The target is a DNA-binding transcriptional regulator of the MerR family. Its site is mostly helical, with aromatic and aliphatic side chains bordered by polar groups and loops.

Target sequence: MRIGELAQRTGVSVRSLRYYEETGLLTPVRRPSGYREYREDDIRTVRAIRVMLAAGLGTGTIAELLPCMVDDGQVLAAACSGLLPDLNRERERINDAVAELLAARDVLDSIIDATAPTSGNGADACRASSW

Starting minibinder, 75 residues: MREAIRNLAFWIKLGMSQPDAEFRILVILADGGQSEEAAERALDAIRRAYADPSITEQQIFDDIMAIVEEDEANQ

Computed backbone of the complex, before any changes:
Amino acid sequence: MRIGELAQRTGVSVRSLRYYEETGLLTPVRRPSGYREYREDDIRTVRAIRVMLAAGLGTGTIAELLPCMVDDGQVLAAACSGLLPDLNRERERINDAVAELLAARDVLDSIIDATAPTSGNGADACRASSW
Amino acid sequence: MREAIRNLAFWIKLGMSQPDAEFRILVILADGGQSEEAAERALDAIRRAYADPSITEQQIFDDIMAIVEEDEANQ
């Protein structure tokens, strides 16, 4: 298929598909005429790239994962156990970010509770006092 | 697209590599229908954010959204 059909079938712009090619994530079949031709398997490759980009994975990590990916239509799975240390490192980076956000929320909750005009418990609403 | 840009600004400040951030913004704007000129301006904004640690997540988001809004106004 040509690049325009690949874009239509994957929902990825033609320009983004060229960026995938430039970074080595997507490799078309070269024709003697100079046209780029893509295979049906390239649809699965493009969809896998989108999923991994959405998870915040770097292009180097994506390139390592692509040869090992199994696409069952709904879930992307890594078949190469040698990548587990890299995947665990990425998961820990995400976990650290989540922990930082939760800590920030806890600080805001404390500030809000200290300055709230009405009791958050509702049990002290008997006064109906406002600030 | 707006949420993708906000998420990218978040990941930049959490230590995403500069090459990965530059790749991500090009893809985001291409898929969002923005011009190549807008993409070049957004790359410059990303590069400034890596050169100057005082640039905040909100400033990155606001700068890129301003570029997007100007590009849409020039359609």

All structures and binding outcomes here are predictions, with no laboratory measurements behind them. Each round makes replacements in the binder and compares the result with the reference, the leading design at that point.

Would F10W with F23I hurt the binder's grip? Prediction: yes, it would weaken binding. Binder Phe23 lies against target Tyr19, Tyr20, Thr23, Leu53 and Thr59, whereas isoleucine reaches only Thr23. Binder Trp10 keeps target Leu101 but loses Ala97. The smaller side chain at 23 may underfill its hydrophobic patch, though either replacement could be responsible.

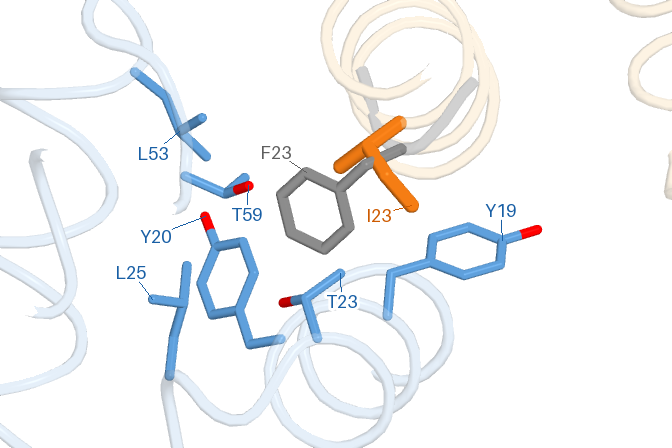
F23I beside target Tyr19, Tyr20 and Leu53, with the old side chain gray, the new one orange and target residues blue. Throughout, dashed lines are the polar contacts of just the one model drawn; the text counts only contacts that most of the models share.

Does D20S improve or worsen binding? Prediction: it worsens it. Binder Asp20, on helix 2, touches target Gly58 and hydrogen-bonds to Thr59's backbone and side chain. Serine retains only the backbone bond, probably because a short hydroxyl cannot match a carboxylate's reach.

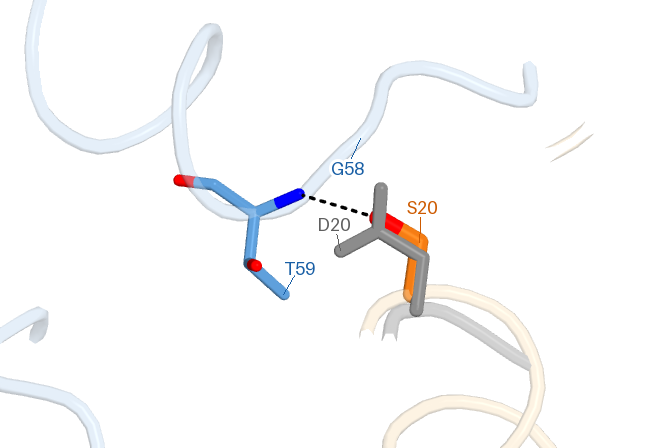
D20S beside target Gly58 and Thr59.

Might D20F, F23A, V27S and L29F make a weaker binder? Prediction: yes, far weaker, with no reliable placement on the target. The set removes the binder's Asp20 carboxylate, its Phe23 ring and the Val27 side chain that meets target Tyr19 and Tyr20. Stripping so much from helix 2 plausibly explains the loss.

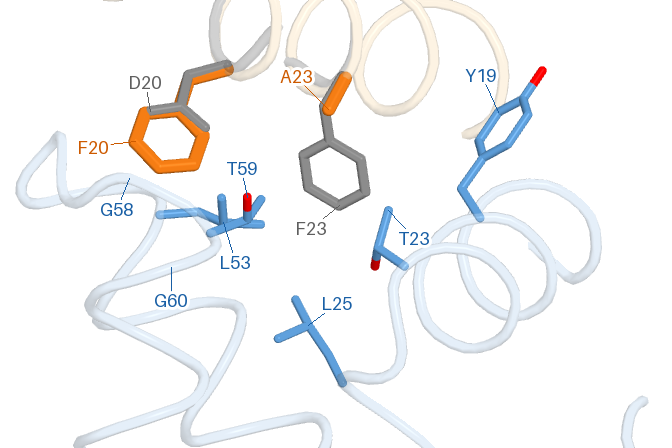
F23A and D20F overlaid on the reference pose, near target Tyr19, Leu53 and Thr59.

What would you expect from D20E, R24N, A30E and S35G? Prediction: much weaker binding, and an uncertain pose. In the reference, binder Arg24 bonds to target Leu53's backbone, and Ala30 rests against target Arg15. Glutamate preserves the charge at binder position 20 but may overreach; its share of the loss is unknown.

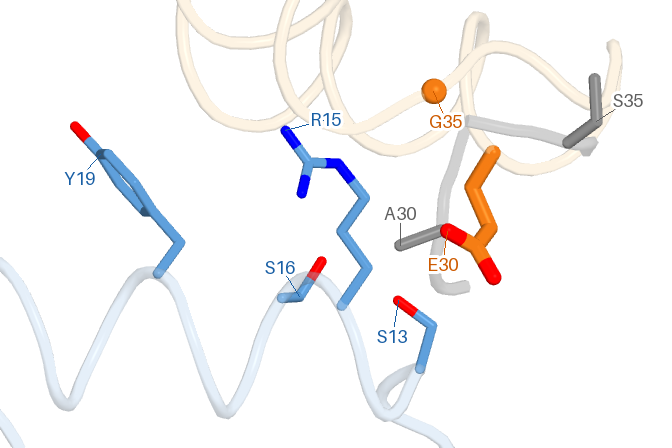
A30E and S35G near target Arg15, Ser16 and Tyr19.

F10H with W11R: keep or toss? Prediction: either, as binding is about the same, so the reference stays. On binder helix 1, His10 gives up target Ala97 and Leu101. Arg11 trades tryptophan's contacts with target Arg93 and Ile94 for Gly56, while sitting near Arg93's like charge. The contacts do not explain why this costs so little.

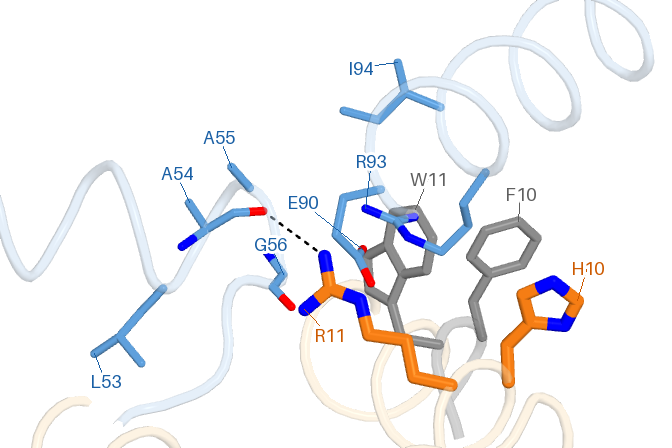
W11R and F10H near target Gly56, Arg93 and Ile94.

Would I regret ordering F23L, A30L, Q34S and E36Y? Prediction: probably, since binding gets much worse and no dependable complex emerges. Binder Ala30, Gln34 and Glu36 all meet target Arg15 in the reference. Disturbing that cluster while removing the binder's Phe23 ring may undermine both regions.

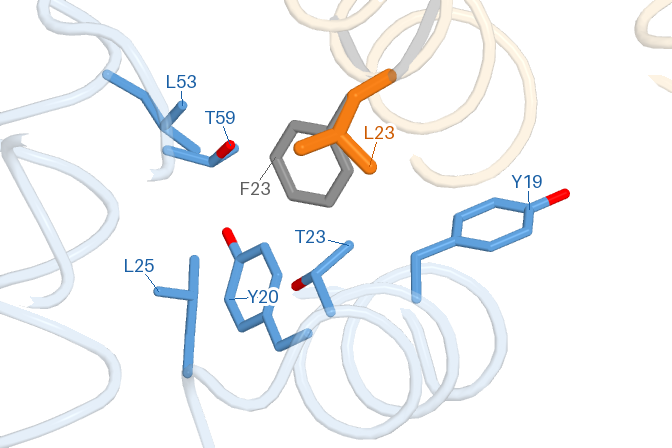
F23L overlaid on the reference pose, among target Tyr19, Tyr20 and Leu53.

Would D20Q, R24Y, A30V and E36R loosen the grip? Prediction: yes, greatly, leaving the pose unresolved. Binder position 20 loses its charge beside target Thr59, and position 36 turns positive beside target Arg15. Repulsion is plausible, but no replacement is tested alone.

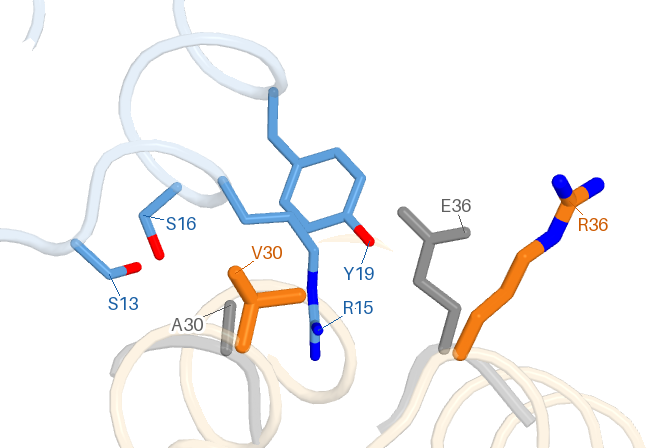
E36R and A30V overlaid on the reference pose, near target Arg15 and Ser16.

Is L14R better or worse for binding? Prediction: better. Binder Leu14 touches target Ala97, whereas the long, positive arginine forms a salt bridge with target Glu100. Binder Trp11 also picks up Ala97. The charge pairing likely helps, and this variant becomes the reference.

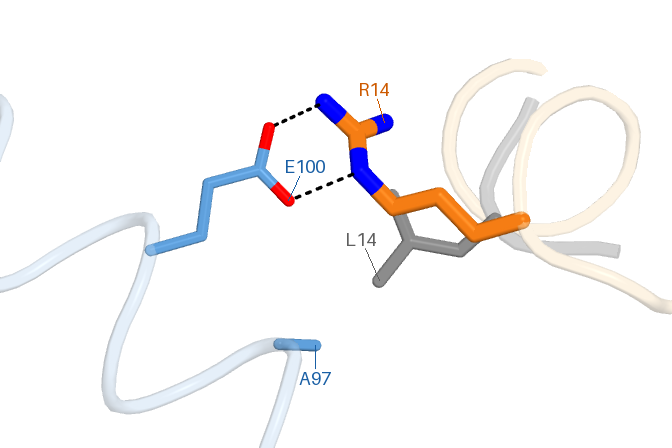
L14R beside target Ala97 and Glu100.

Do W11F, R24Q, Q34H and L43V make a weaker binder? Prediction: a stronger one, in fact. Binder Phe11 leaves target Arg93, Ile94 and Ala97 for Gly56, which binder Met16 now touches too. Binder Gln24 keeps arginine's hold on target Leu53 but drops Gly56 and Leu57. The binder's His34 preserves the backbone bond to target Arg15, and its position 43 stays off the interface. No replacement can be credited alone, and all four carry forward.

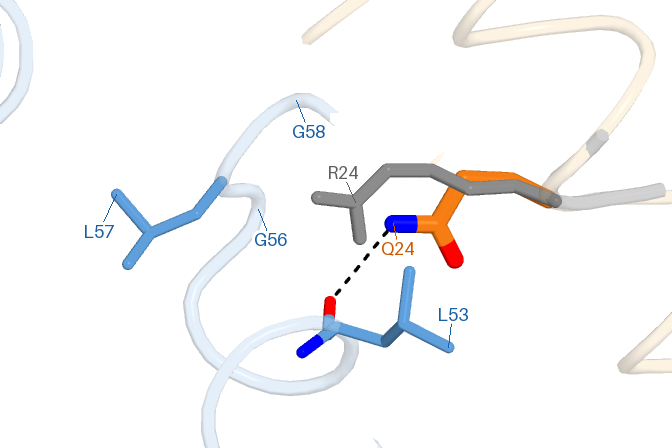
R24Q beside target Leu53, Gly56 and Leu57.

What should F10I, R14I, D31V and S35A do to binding? Prediction: weaken it sharply, with no trustworthy pose. Isoleucine cannot maintain binder Arg14's salt bridge to target Glu100. Nor can valine reproduce binder Asp31's hydrogen bonds to target Ser13 and Ser16. Both losses may contribute.

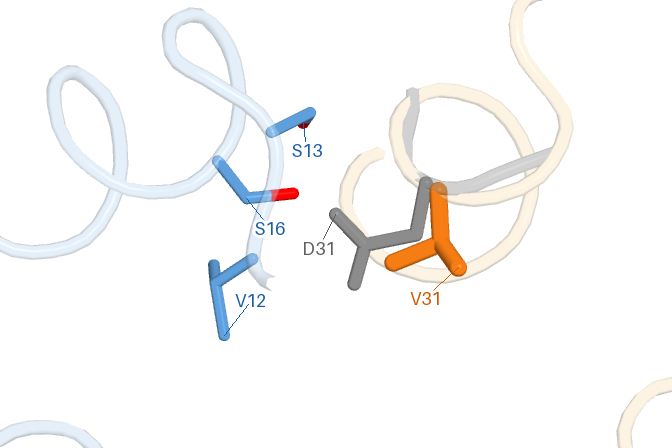
D31V overlaid on the reference pose, beside target Ser13 and Ser16.

H34M: keep or toss? Prediction: either, with binding essentially unaffected, so the reference keeps His34. This binder loop residue bonds to target Arg15 through its own backbone, which probably explains why methionine serves equally well.

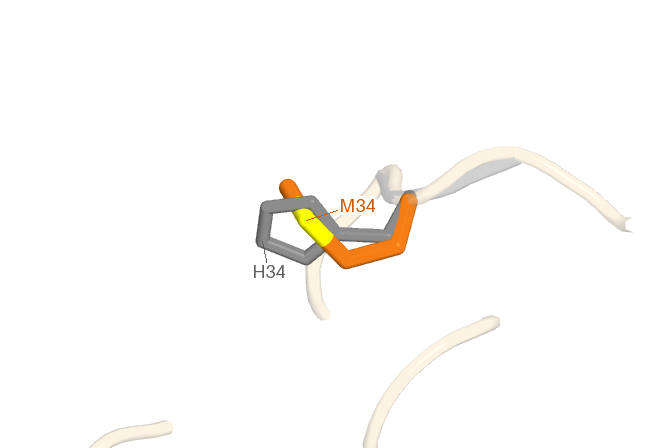
H34M, with no target residue near enough to be drawn.

Is L26M something I'd regret ordering? Prediction: not really, as binding hardly changes. Both hydrophobic side chains at binder position 26 lean on target Tyr19, although binder Val27 loses that contact in the variant. Leucine stays.

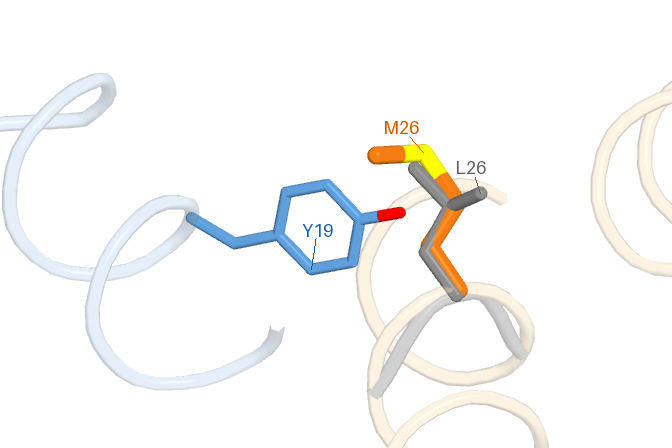
L26M beside target Tyr19.

Would L26M, L29Y, D31H and E36D hurt the grip? Prediction: yes, severely, and the binder finds no convincing placement. L26M is tolerated alone, so suspicion falls on the others. Histidine may disrupt binder Asp31's bonds to target Ser13 and Ser16, while positions 29 and 36 change near target Arg15.

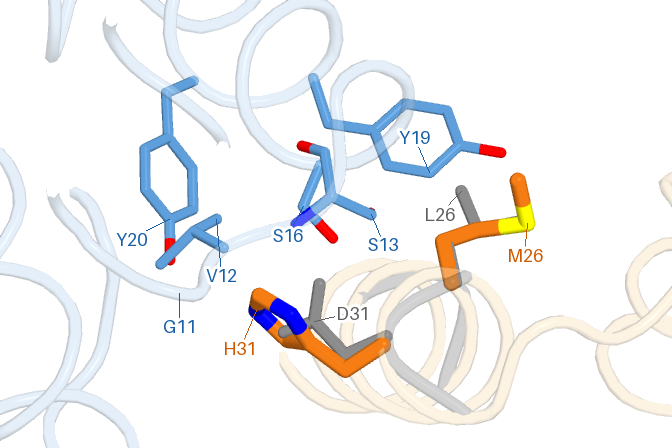
D31H and L26M overlaid on the reference pose, near target Ser13, Ser16 and Tyr19.

Do F10K, A30H, D31N and E36S improve or worsen binding? Prediction: they worsen it greatly, leaving the pose in doubt. The binder loses acidic groups beside target Ser13, Ser16 and Arg15, gains bulk at 30, and brings lysine to the target's nonpolar Ala97 and Leu101. Their separate effects are unknown.

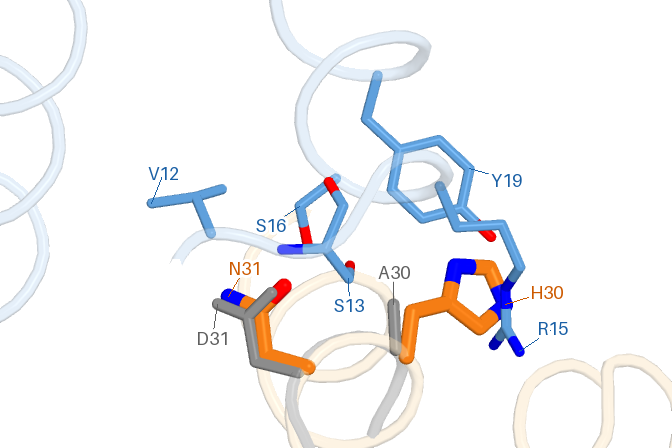
A30H and D31N overlaid on the reference pose, near target Ser13, Arg15 and Ser16.

Might R14L with Y50A make a weaker binder? Prediction: no, a stronger one. The salt bridge to target Glu100 goes, but binder Leu14 now lies against target Arg93 and bonds to it through its own backbone. Binder position 50, on helix 3, has no lasting target contact before or after. Leucine fares worse than arginine earlier, so Y50A or the intervening replacements may alter how helix 1 sits. This variant becomes the reference.

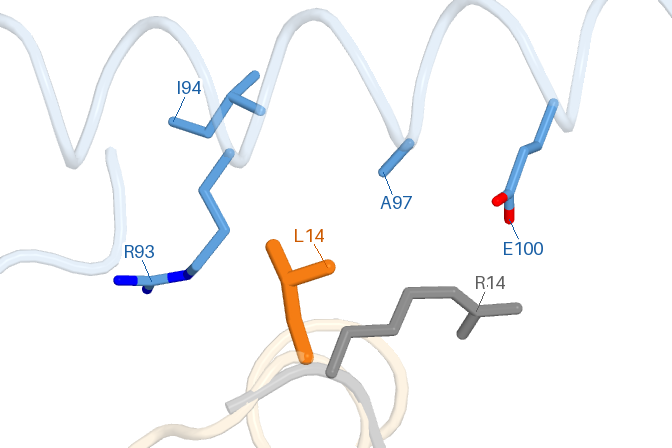
R14L near target Arg93, Ala97 and Glu100.

What would you expect of L14Q, D20N, F23W and S35Q? Prediction: far weaker binding, without a credible pose. Binder position 14 turns polar, position 20 loses its charge beside target Thr59, and tryptophan may crowd the patch around target Tyr19 and Leu53 that phenylalanine fits. The causes cannot be separated.

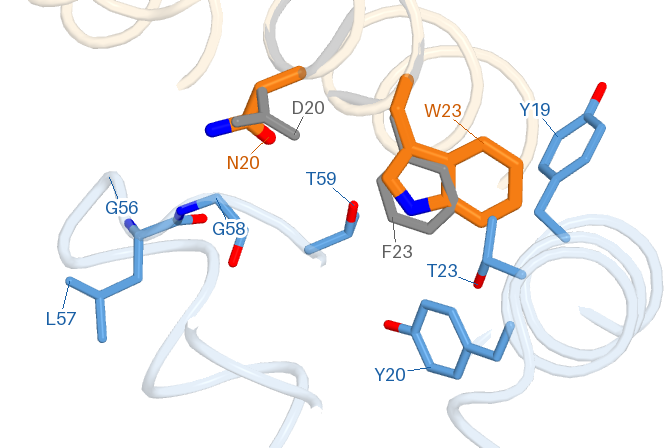
F23W and D20N overlaid on the reference pose, near target Tyr19, Tyr20 and Thr59.

N7R with Q59E: keep or toss? Prediction: either, since binding is about level. Neither original binder residue has a steady target contact. Arg7 only grazes target Ala54, and Glu59, on binder helix 4, stays clear. The reference is retained.

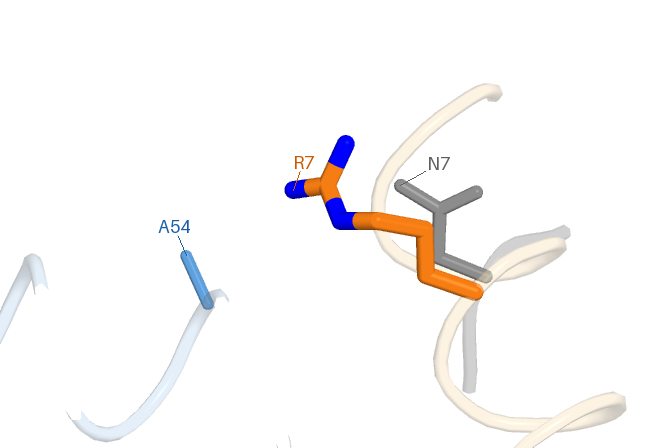
N7R near target Ala54.

The best design overall is the R14L and Y50A variant. It differs from the start by W11F, R24Q, Q34H, L43V and Y50A, and is predicted to bind far better, with a confidently modelled interface.

Final sequence: MREAIRNLAFFIKLGMSQPDAEFQILVILADGGHSEEAAERAVDAIRRAAADPSITEQQIFDDIMAIVEEDEANQ

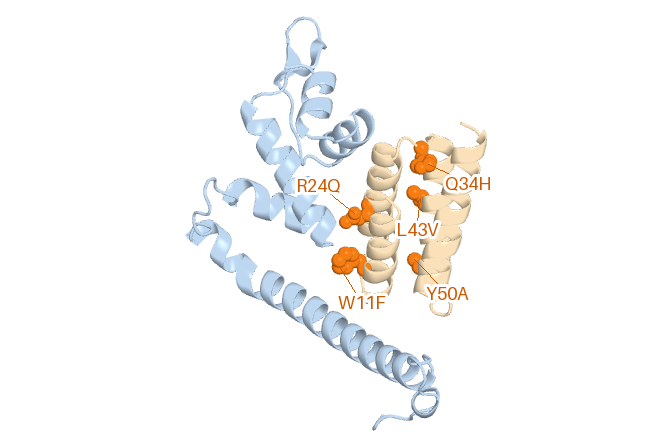
The final complex, with the target pale blue, the binder pale orange and the changed side chains as orange spheres.

The predictions favor a binder anchored by helix 2. Its Phe23, Leu26 and Val27 supply hydrophobic cover around target Tyr19, with Phe23 also reaching Tyr20 and Leu53. On either side, binder Asp20 hydrogen-bonds to target Thr59, and Asp31 to Ser13 and Ser16. Binder Gln24 bonds to target Leu53's backbone, while a small Ala30, an acidic Glu36 and the backbone at 34 meet target Arg15.

Helix 1 appears more adaptable. The favored version sets binder Phe10 against target Ala97, Phe11 against Ala55, Gly56 and Ile94, and Leu14 against Arg93, although arginine at 14 helps in the starting context.

The predictions argue against serine at binder position 20, and against combinations that replace Asp20, Phe23 or Asp31 or enlarge Ala30. Only the Asp20 warning has a single replacement behind it; the others rest on grouped changes.